Interviewer: What chemical problem does this site pose for a binder?

Designer: The target, a DUF1330 domain-containing protein from Bacteroidota, offers a largely helical patch where methionines and other oily side chains lie among charged ones. Our nanobody has to cover the first kind while accommodating the second. Every structure and binding verdict here comes from computation, not measurement.

Interviewer: These are the sequences, each numbered sequentially, with no antibody numbering scheme.

Target: MAITLMVSIKVEDFAKWKAAFDAAASMREKMGIKILGIFQEVVDERSVSLISEYPSLEVAKAILASPEWEAAQQKAGVIGGFQVTYFNKVQ

Starting nanobody: QVQLVESGGRLVQTGGSLRLSCAASGDTSDTFSMGWFRQAPGKEREFVAAIILEFSAAYYADSVAGRFTISRDNAKNTVALQMNSLKPEDTAIYYCAASPRVDLESADSYWGQGTQVTVSS

Predicted complex (target, then binder):
Amino acid sequence: MAITLMVSIKVEDFAKWKAAFDAAASMREKMGIKILGIFQEVVDERSVSLISEYPSLEVAKAILASPEWEAAQQKAGVIGGFQVTYFNKVQ
Amino acid sequence: QVQLVESGGRLVQTGGSLRLSCAASGDTSDTFSMGWFRQAPGKEREFVAAIILEFSAAYYADSVAGRFTISRDNAKNTVALQMNSLKPEDTAIYYCAASPRVDLESADSYWGQGTQVTVSS
């Protein structure tokens, strides 16, 4: 069953992070990840939140636990604040 | 363009262990995920385990979690399924699959011919 994720991060530079994020579009397509929204905090544009849909909880947990995923986040300039919440979509 | 060859299936006793291997050849450059499915007589084919190659990220069906481990050997384009604590319910033909996406059951997935695993009482 598809699962919705809310991910909140702090990035060192939004433009750098966004460029890396956009460059990963082909990877997300292979993963079956759908981006539902990308948000910046109203005051600190380096505080970013994403809402996305993954094909399953198992896939999401496996990816987010991998060292390769962690390394990609660091290379994109994620410097902290990484919090993940998993949701069932009710409407 | 991708060929998959399974090996290692045989008869084992309940509680025993077995290691299956799947060798991929041909144009494997677009392969994103690989995994194992199984089909027992009179049942639909069911998911067993998968690995997302880029991330070495593995996940499992609930019925085998904790007993089976999927792994890869990058140097040989091979994935393996280590099966421990085998039960008669694990008796099936095991198929290797490869896909250019996370969904191993898509129309552009590749399948091996299968290898028989029989777990006796």

What does F32I, in the binder's CDR1, do?

Designer: It is predicted to bind worse than the start. F32 lies against the target's M27, K30 and M31, whereas isoleucine reaches only K30. The backbone hydrogen bond from binder V102 to K30 also goes. New contacts in CDR2 apparently cannot make up for this.

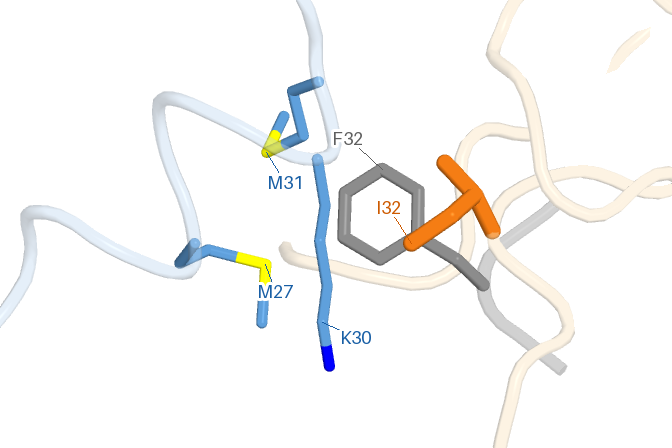
F32I beside target M27, K30 and M31, with the old side chain gray, the new one orange and target residues blue. Each close-up shows one of several predicted models, with close polar atoms joined by dashes; the text counts only contacts that most of the models share.

Interviewer: And P100E, in CDR3?

Designer: Predicted binding hardly moves, so the start remains the running best. Proline and glutamate both just graze the target's K30, and no salt bridge forms.

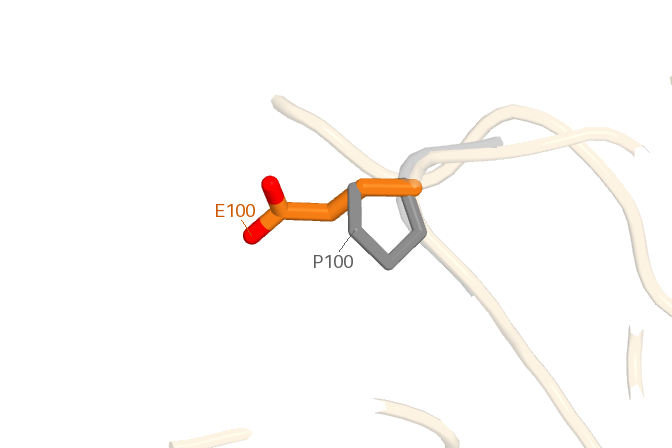
P100E, with no target residue near enough to draw.

Interviewer: What about F32Y?

Designer: That variant is predicted to bind far worse. Phenylalanine rests on the target's M27, K30 and M31, but tyrosine yields no reliable pose. Its hydroxyl may suit this oily spot poorly, though no contacts are available to confirm that.

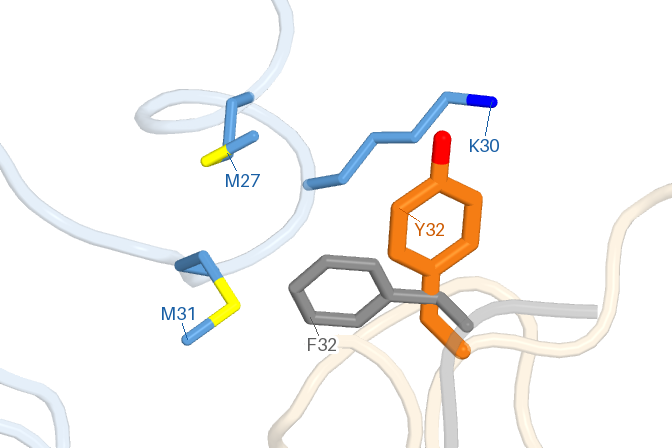
F32Y with target M27, K30 and M31.

Interviewer: How does F55K, in CDR2, fare?

Designer: Far worse, by prediction. F55 nestles among the target's M27, M31, I63, E68 and W69, while lysine only brushes E68. The pose shifts, bringing binder E54 near the like-charged E68. I infer that this mostly hydrophobic pocket rejects a charged occupant.

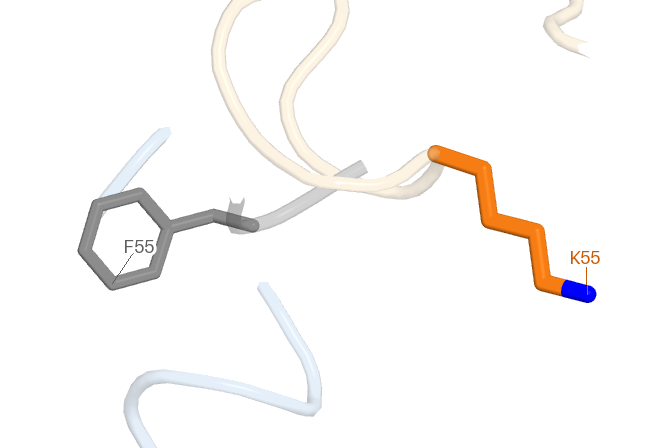
F55K, with the old binder laid onto the new pose and no target residue near enough to draw.

Interviewer: And I52V, in the same loop?

Designer: The prediction is about level with the running best. Valine touches the target's I63 just as isoleucine does, so the extra carbon seems dispensable. I52 stays.

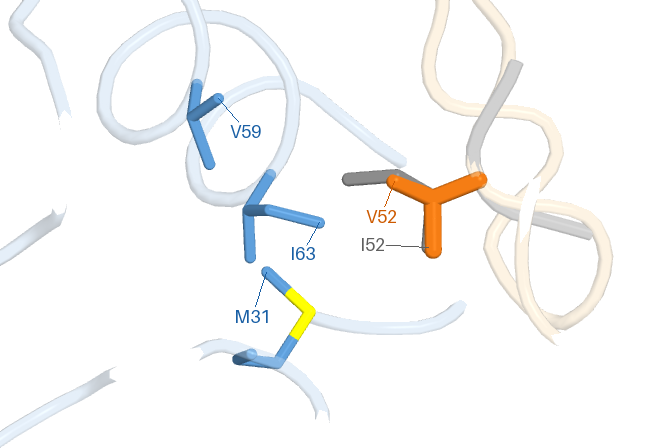
I52V with target M31, V59 and I63.

Interviewer: What happens with F55M?

Designer: Expected binding is much the same, and the change is not kept. Methionine holds the target's M31, I63, E68 and W69, trading M27 for S66, while binder E54 also leaves M27. A flexible hydrophobic chain can apparently stand in for the ring.

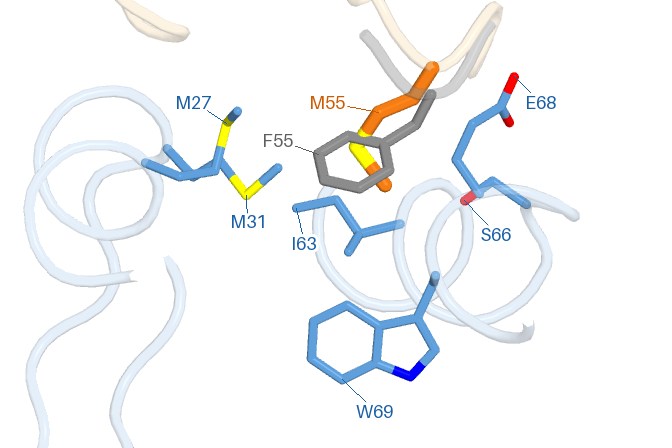
F55M with target M27, M31, I63, S66, E68 and W69.

Interviewer: And I52Y?

Designer: It is predicted to bind far worse. Isoleucine sits against the target's I63, but with tyrosine the complex has no dependable pose. The ring may simply be too large for the space.

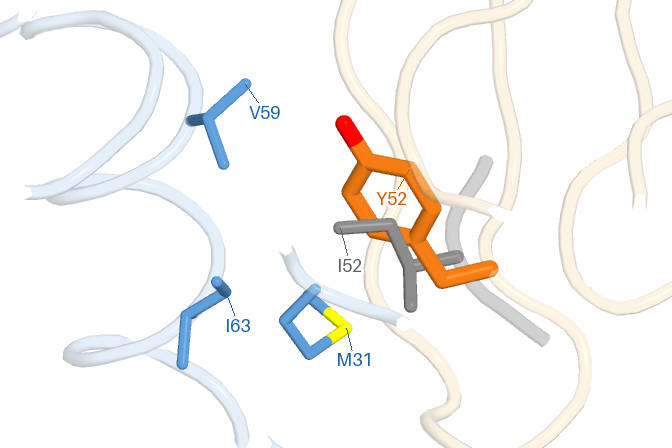
I52Y with target M31, V59 and I63.

Interviewer: What comes of Y59W, also in CDR2?

Designer: This variant is predicted to bind better and becomes the running best. Tryptophan meets the same target residues as tyrosine, E58, V59 and A62, and its broader ring plausibly covers that helix more fully. Nearby, binder F55 exchanges I63 for S66 and E54 leaves M27, so the contacts alone don't settle the cause.

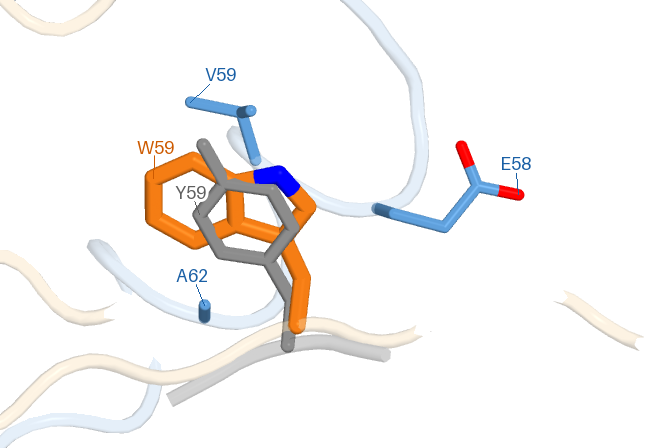
Y59W with target E58, V59 and A62.

Interviewer: With W59 in place, what does F55L do?

Designer: Predicted binding improves again, and the running best now carries W59 and L55. Leucine keeps the target's M27, M31, E68 and W69 and recovers I63. Where phenylalanine merely touches S66, there is now a backbone hydrogen bond. The more compact side chain probably lets the loop settle while still filling the pocket.

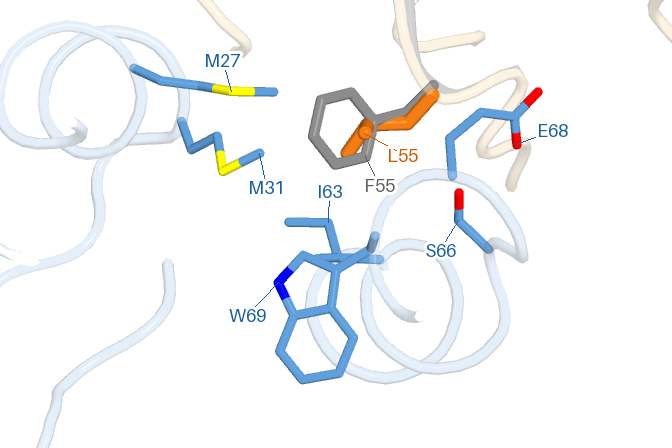
F55L with target M27, M31, I63, S66, E68 and W69.

Interviewer: And S56D, next door?

Designer: It makes no real difference to predicted binding and is left out. Serine scarcely reaches the target's E68, and aspartate puts a like charge near it. Perhaps water softens the repulsion at this edge.

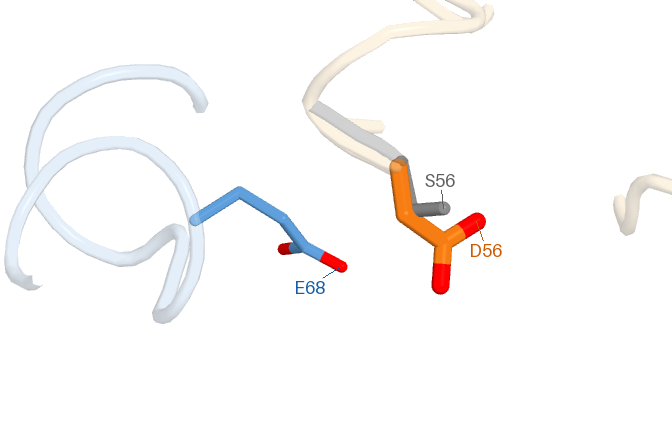
S56D with target E68.

Interviewer: What about F32T?

Designer: It is predicted to bind worse than the running best. Threonine retains the target's K30 but gives up M27 and M31. Like isoleucine, it seems too short to span them.

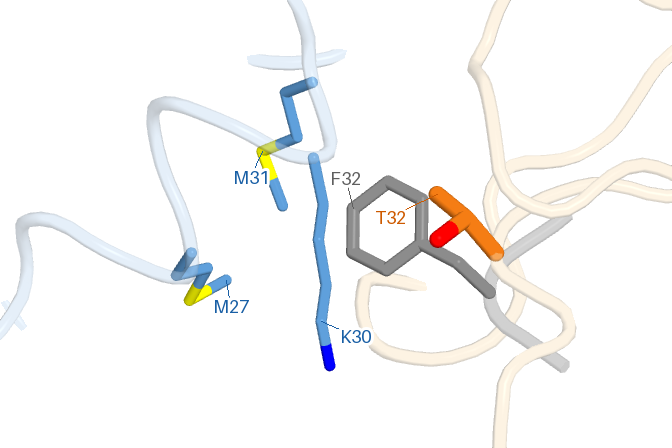
F32T with target M27, K30 and M31.

Interviewer: And F32H?

Designer: Here too the prediction is worse. Histidine keeps the target's K30 and M31 but misses M27. A smaller, more polar ring is apparently an incomplete substitute for phenylalanine.

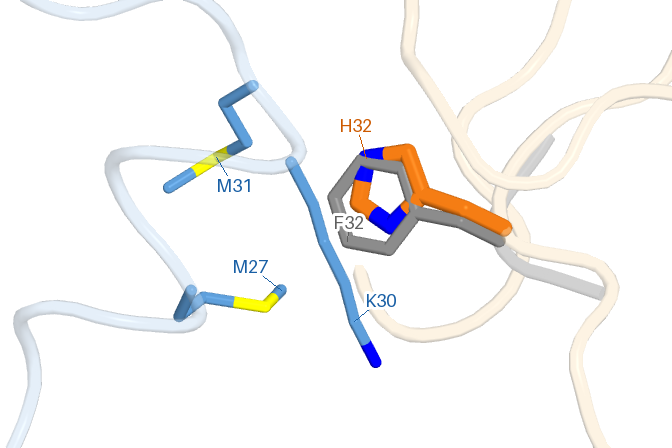
F32H with target M27, K30 and M31.

Interviewer: How does R101T, in CDR3, compare?

Designer: The two are about even in predicted binding, so R101 remains. Arginine and threonine both lean on the target's K30, suggesting that this contact needs neither length nor charge.

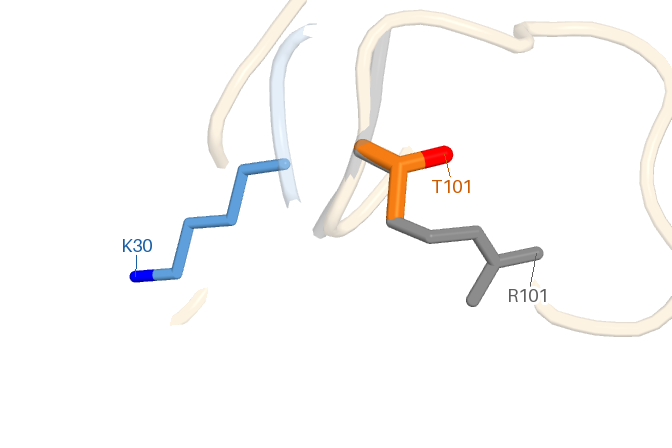
R101T with target K30.

Interviewer: And A57L, in CDR2?

Designer: Predicted binding is far worse. Alanine sits against the target's A62, and leucine leaves no trustworthy pose. Two alanines allow a close approach, which a larger side chain probably blocks.

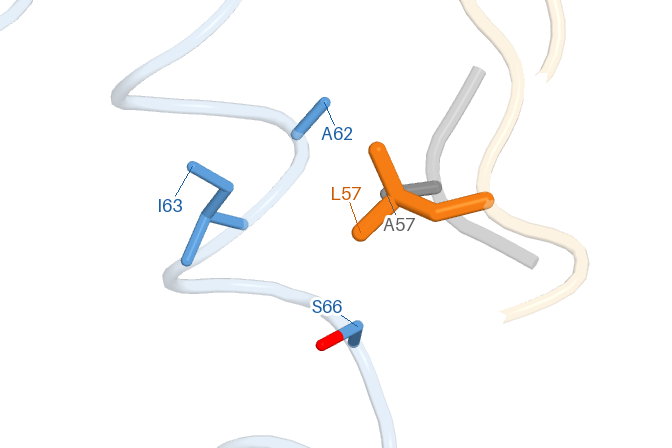
A57L with target A62, I63 and S66.

Interviewer: What does L55V do?

Designer: It is predicted to bind far worse. Valine keeps the target's M31 and E68 and the backbone bond to S66, but loses M27, I63 and W69. Binder A57 picks up I63, with no rescue. Phenylalanine, methionine and leucine all reach W69, so the pocket seems to need length as well as hydrophobicity.

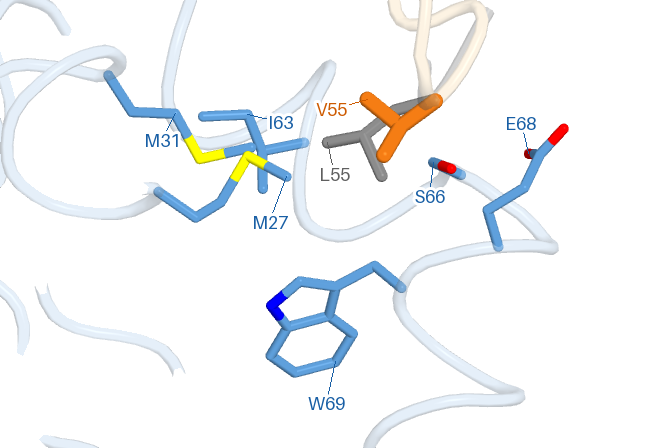
L55V with target M27, M31, I63, S66, E68 and W69.

Interviewer: And F32E?

Designer: The modelled outcome is far worse binding. Glutamate touches only the target's K30, abandoning both methionines, and binder L55 loses M27 too. A new salt bridge from binder D30 to target K30 evidently cannot repay the lost packing.

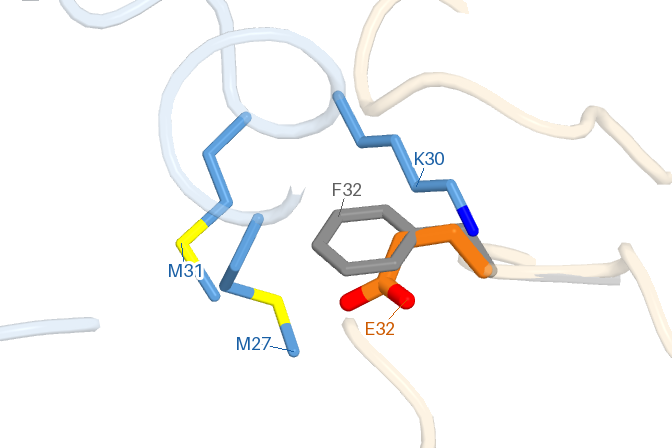
F32E with target M27, K30 and M31.

Interviewer: What about F32Y, now alongside W59 and L55?

Designer: Again it is predicted to bind far worse, this time with a pose to inspect. Tyrosine keeps the target's K30 and M31, but both it and binder L55 lose M27, while the D30 salt bridge to K30 appears. Every replacement at 32 with a usable pose misses M27, which suggests that contact matters.

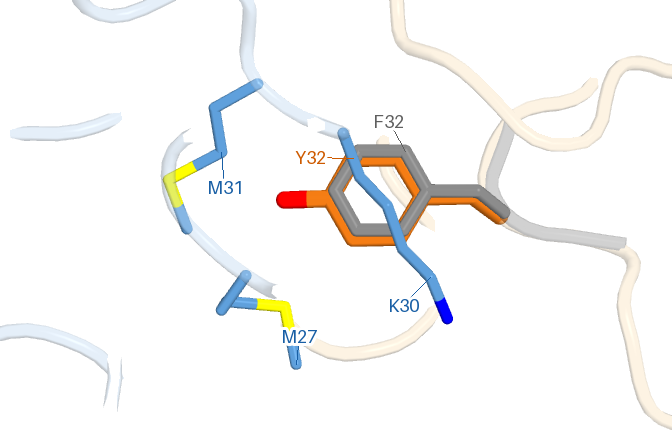
F32Y in the W59 and L55 background, with target M27, K30 and M31.

Interviewer: And I52T?

Designer: Far worse binding is predicted. Threonine touches the target's M31 instead of I63, and binder L55 also loses I63, although A57 gains it. Since the similarly shaped valine is tolerated in the starting design, the polar hydroxyl is the likely problem.

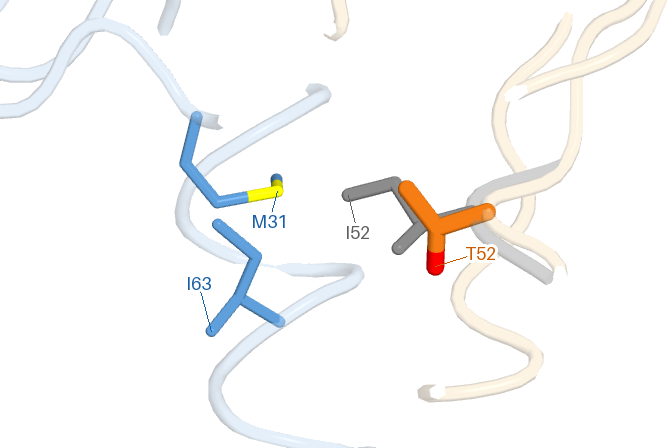
I52T with target M31 and I63.

Interviewer: Which design comes out best overall?

Designer: The one carrying Y59W and F55L. It is predicted to bind far better than the start, and its modelled interface is confident.

Final nanobody: QVQLVESGGRLVQTGGSLRLSCAASGDTSDTFSMGWFRQAPGKEREFVAAIILELSAAWYADSVAGRFTISRDNAKNTVALQMNSLKPEDTAIYYCAASPRVDLESADSYWGQGTQVTVSS

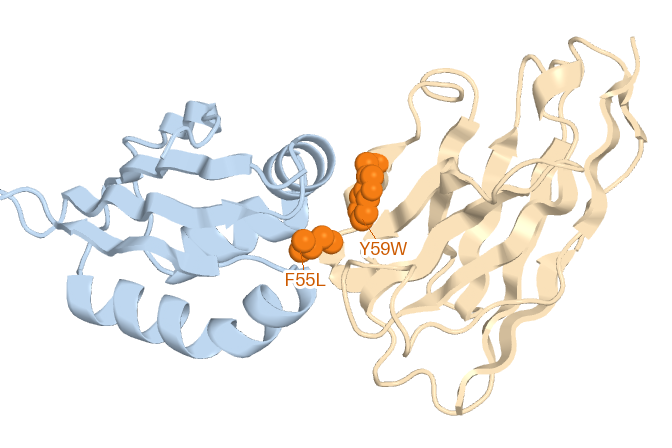
The whole final complex, with the target pale blue, the binder pale orange and the side chains changed by Y59W and F55L as orange spheres.

Interviewer: So what does this target want from a binder?

Designer: The predictions favor closely fitted hydrophobic side chains. Binder position 32 wants phenylalanine across the target's M27, K30 and M31. Position 55 does best with leucine, reaching M27, M31, I63 and W69 while its backbone bonds to S66. Position 59 prefers tryptophan to tyrosine over E58, V59 and A62. Position 52 suits isoleucine or valine against I63, and 57 favors alanine over leucine against A62. Binder V102 adds a backbone bond to K30 and packing on M31 and V59, though it is never varied.

The predictions argue against bulk at 52 or 57, polar groups at 32 or 52, and short or charged side chains at 32 or 55. Adding or removing charge at 56, 100 or 101 makes little predicted difference.